Q: How does a small protein grip a surface where greasy side chains lie among long, positively charged ones? That is the problem at this mostly helical site on apoptosis inhibitor 5.

The target sequence is: MPTVEELYRNYGILADATEQVGQHKDAYQVILDGVKGGTKEKKLAAQFIQKFFKHFPELADSAINAQLDLCEDEDVSIRWQAIKELVPNRKRSMSRLYIVTLLI

The starting minibinder is: SPKEKLTSLMERVSDETADKLLALIVDFGPDGEVDEEELERKAAERGWTEEEIELFRRAMEIIRSR

A: It has to cover the nonpolar patches while accommodating the charges. All structures and outcomes here are computed, not measured, with each effect judged by comparing modelled interfaces.

At the start, the binder's first helix lies against target V100, T101 and I104. Its second runs past target R96, I99, V87 and W80, with D15, D19 and D27 forming salt bridges. Its fourth helix and tail reach target W80, L103 and I104. This design is the first baseline, and a mutation is carried forward only if it ranks higher.

Q: Binder P30 sits in a loop, resting on target W80. What does P30L do?

A: It ranks lower, and the model cannot place the binder with confidence. Leucine is also nonpolar, but proline restricts the backbone, so the loop may depend on that stiffness.

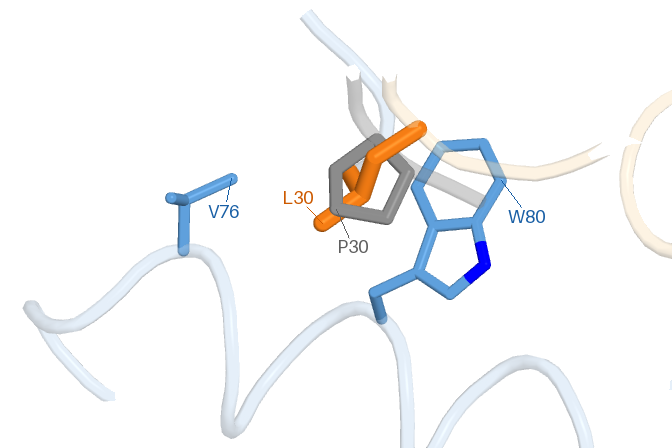
Close-up of P30L near target V76 and W80, with the old side chain gray, the new one orange and target residues blue. Only one of the repeated predictions is pictured each time, with dashes for its possible hydrogen bonds; a bond that most other predictions lack is treated as absent in the text.

Q: Binder I63, in the fourth helix, also lies against target W80. What about I63Y?

A: That is a predicted gain and becomes the baseline. The binder shifts, and Y63 meets target L103. Binder L6 picks up target I99 and L103, and M10 gains a backbone hydrogen bond with target R96. Binder P2 and K3 lose their packing, and D19 its salt bridge to R96. The broad ring may favor a better overall seating, so the benefit need not be local.

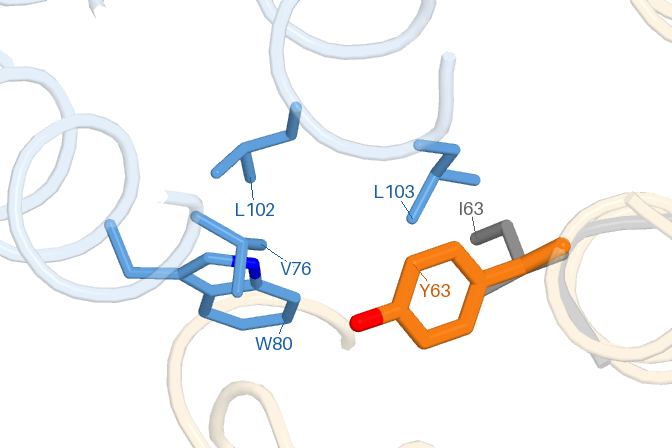
Close-up of I63Y with target V76, W80, L102 and L103.

Q: Binder P2, at the start of the first helix, now only grazes target I104. How does P2Y fare?

A: It ranks far lower, with no reliable placement. So faint a contact does not explain this. Proline often suits the beginning of a helix, and a bulky tyrosine may disturb that end.

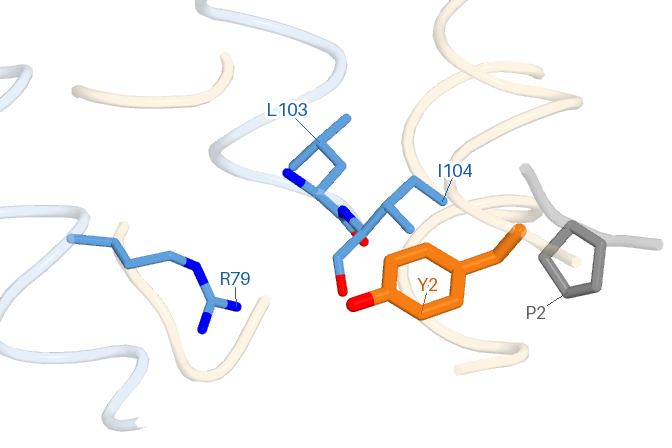
Close-up of P2Y with target R79, L103 and I104.

Q: In the second helix, binder L22 nestles against target V87, S95, Y98 and I99. What follows from L22E?

A: A large predicted loss, and the binding arrangement becomes uncertain. The target has positive charges nearby, but this spot is largely nonpolar. Burying a carboxylate there probably costs more than those charges repay.

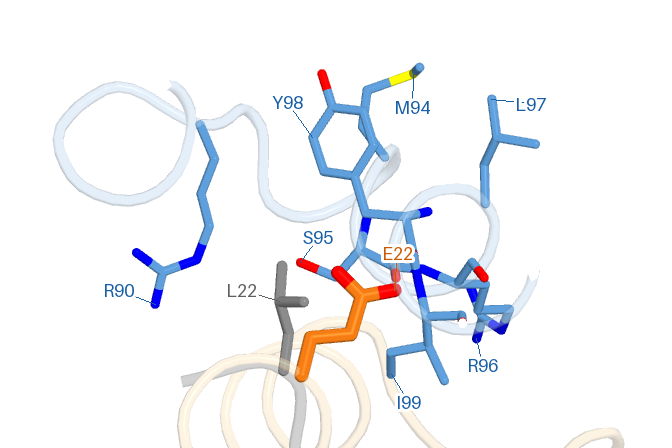
Close-up of L22E with target R90, S95, Y98, I99 and their neighbors.

Q: Binder A59, in the fourth helix, just brushes target L103. And A59N?

A: The design falls far below the baseline and has no dependable pose. Asparagine is larger, more polar and less suited to a helix, so it may upset the binder's own packing. The slight target contact offers little explanation.

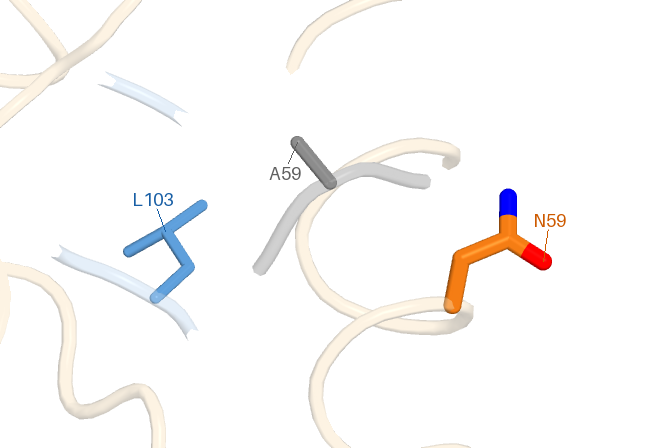
Close-up of A59N beside target L103.

Q: The binder's terminal R66 lies on target I104 and hydrogen-bonds to the backbone of L103, but is close to the like charge of target R79. What does R66Y give?

A: A predicted loss, with the binder's position left in doubt. Tyrosine removes the charge repulsion, but arginine's reach and backbone hydrogen bond plausibly matter more.

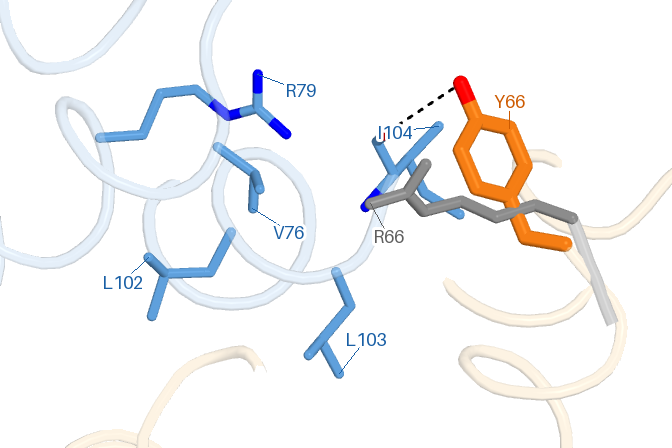
Close-up of R66Y with target V76, R79, L102, L103 and I104.

Q: Binder A18, in the second helix, sits against target R96. How does A18E compare?

A: It ranks much lower, and no convincing complex emerges. Glutamate beside arginine could form a salt bridge, but only given room. Alanine probably marks a close approach that a longer side chain obstructs.

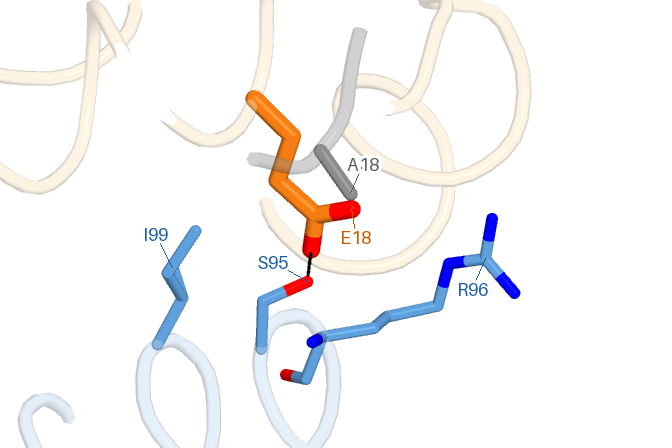
Close-up of A18E with target S95, R96 and I99.

Q: Further along that helix, binder V26 touches target V87. What happens with V26L?

A: This design ranks lower, without a trustworthy pose. Both residues are hydrophobic, which points to shape: leucine's forked end may fit poorly in the space this baseline offers.

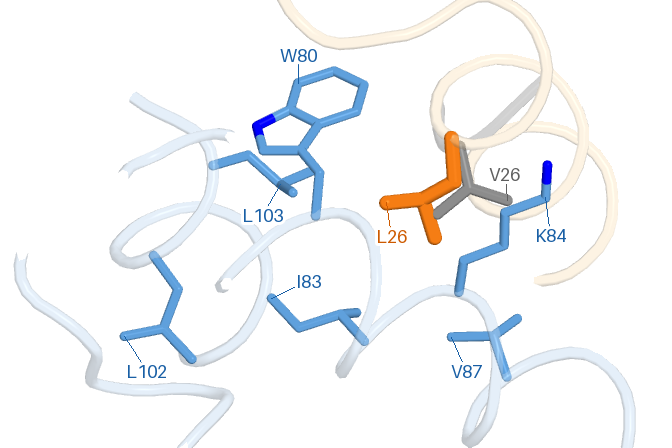
Close-up of V26L with target W80, I83, K84, V87, L102 and L103.

Q: Binder D15, early in the second helix, contacts target R92 and forms a salt bridge with R96. What is the effect of D15Q?

A: The predicted loss is large, and the model settles on no clear placement. Glutamine can hydrogen-bond but is neutral and longer. The likely cost is the charge pairing in this arginine-rich corner.

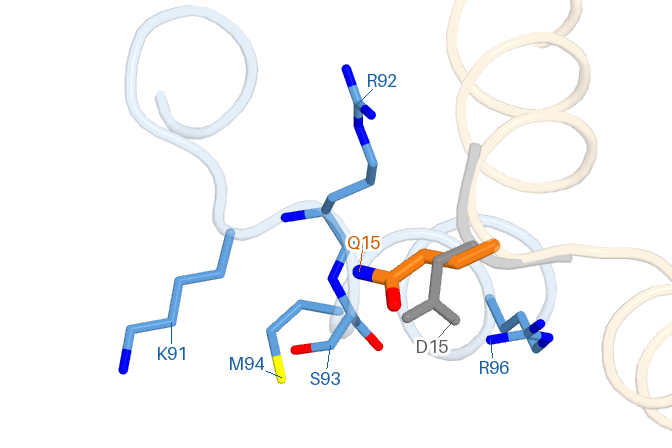
Close-up of D15Q with target K91, R92, S93, M94 and R96.

Q: Binder G29, in the loop after the second helix, makes only glancing contact with target W80. What about G29M?

A: It ranks far higher and is carried forward with I63Y. M29 lies against target W80, L102 and L103 and makes a backbone hydrogen bond with W80. Binder V26 gains such a bond too, and R66 gains one to the backbone of target I104. Binder I25 lets go of W80, and V26 of V87. Methionine's flexible, nonpolar chain probably fills a hydrophobic space that glycine leaves empty.

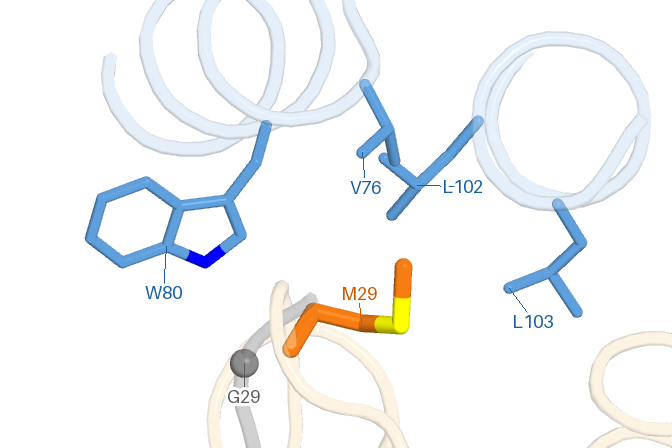
Close-up of G29M with target V76, W80, L102 and L103.

Q: In this baseline, binder A18 touches target S95 as well as R96. How does A18F do?

A: It brings a large predicted loss. The ring reaches target R90, R96 and I99, but the binder shifts. Binder M10 gains target V100 and L22 gains L103, while L6 loses I99 and L103, and M10 no longer packs against R96. Since acidic and aromatic replacements both rank lower, position 18 seems to need a small residue.

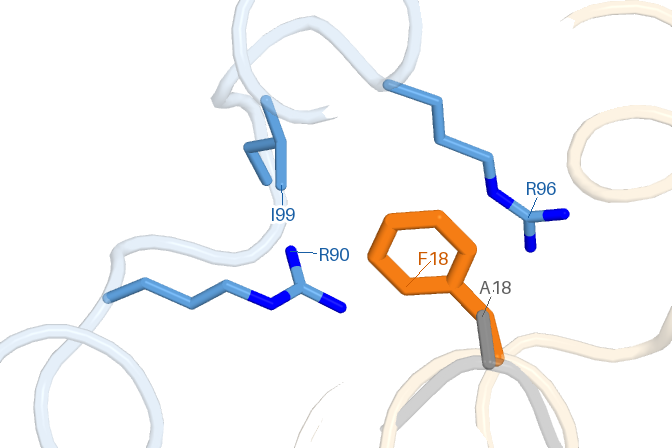
Close-up of A18F with target R90, R96 and I99.

Q: Binder D19, next along the helix, contacts target R90 and R92, with a salt bridge to R90 and a hydrogen bond to S95. What does D19E do?

A: It ranks far lower, leaving the pose unresolved. The charge is unchanged, so geometry is the likely cause. An extra methylene may carry the carboxylate past the point where it can engage both R90 and S95.

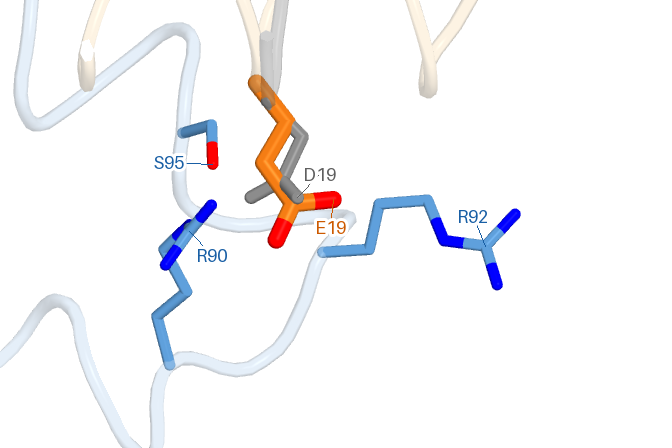
Close-up of D19E with target R90, R92 and S95.

Q: Binder L6, in the first helix, is tucked among target I99, V100, L103 and I104. And L6F?

A: The ranking drops steeply, and the binder cannot be placed reliably. Leucine appears to fit this nonpolar patch already, and a larger, rigid ring may wedge the helices apart.

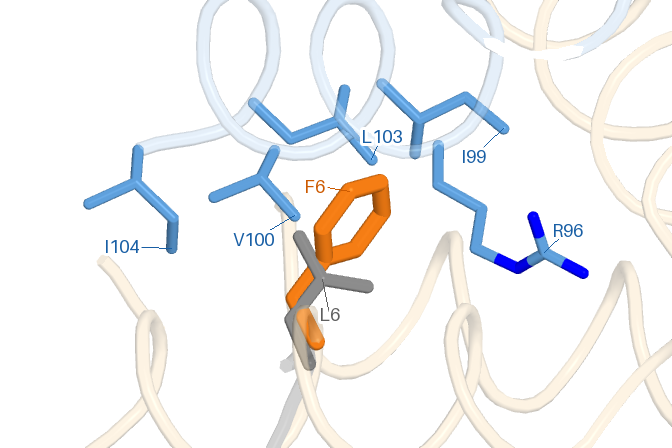
Close-up of L6F with target R96, I99, V100, L103 and I104.

Q: Binder V26 now leans on target K84 and has its backbone hydrogen bond with W80. What comes of V26M?

A: A predicted gain, so it joins I63Y and G29M in the baseline. M26 keeps that bond and lies against target W80, I83 and K84. Binder P30 adds target V76 and S77, while L22 loses V87. An unbranched chain may thread where leucine's fork cannot. However, V26L belongs to a baseline without M29, so the comparison is imperfect.

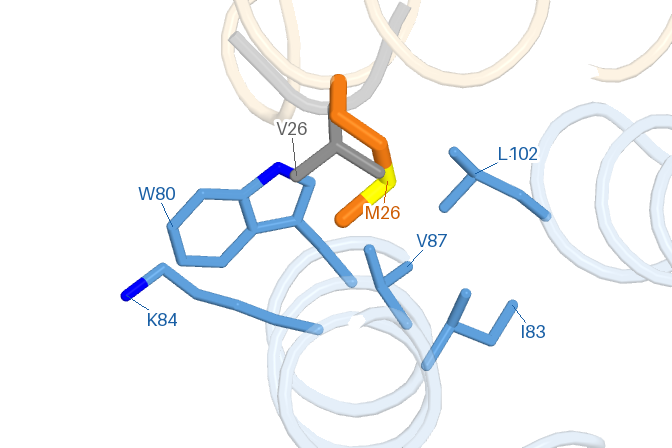
Close-up of V26M with target W80, I83, K84, V87 and L102.

Q: Binder Y63 currently rests on target V76 and L103. How does Y63L rank?

A: Far lower, with no secure pose. Tyrosine outranks both isoleucine and leucine here, which suggests that hydrophobicity alone is not enough. Its length or flat ring may be needed to span this surface.

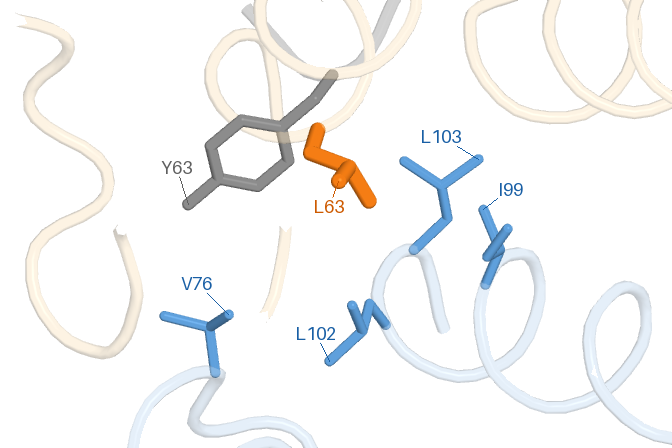
Close-up of Y63L with target V76, I99, L102 and L103.

Q: Binder A59 still has only a faint contact with target L103. What does A59R give?

A: A large predicted loss, and the placement is uncertain. The contacts again say little. Arginine suits helices well, so the problem it shares with asparagine is more likely bulk or polarity in a tight spot.

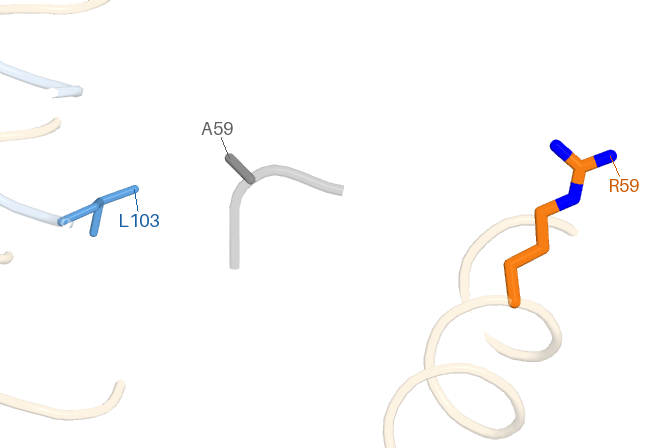
Close-up of A59R beside target L103.

Q: Which design is best overall?

A: The one carrying I63Y+G29M+V26M. It ranks far higher than the start, and its interface is predicted with confidence, though real binding remains unknown.

Its sequence is: SPKEKLTSLMERVSDETADKLLALIMDFMPDGEVDEEELERKAAERGWTEEEIELFRRAMEIYRSR

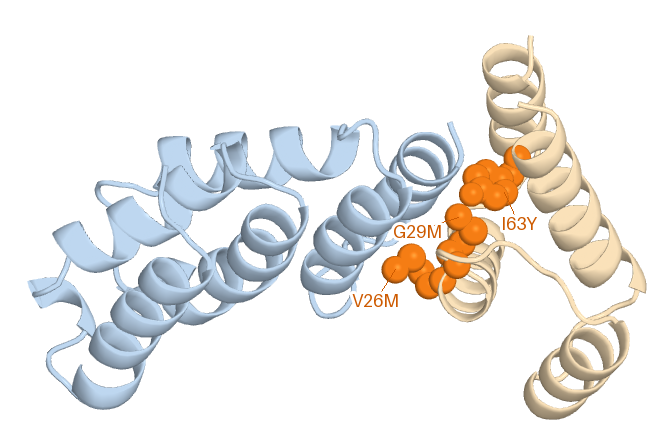
The final complex, with the target pale blue, the binder pale orange and side chains that differ from the start shown as orange spheres.

Q: What does this target want from a binder?

A: The predictions favor nonpolar side chains of the right shape, flanked by precisely placed acids. Binder L6 and L22, supported by M10, L21 and I25, cover the patch around target I99. Flexible methionines at binder 26 and 29 gather around target W80, with P30 beside them, and tyrosine at 63 spans target V76 and L103. At the charged end, short aspartates at binder 15 and 19 pair with target R96, R90 and R92. At the other, binder R66 hydrogen-bonds to the backbone of target L103.

The predictions also favor keeping alanine at binder 18 and 59 and proline at 2 and 30. They argue against burying a charge at 22, neutralizing 15, lengthening 19, putting an aromatic ring at 6 or 66, and using leucine at 26 or 63.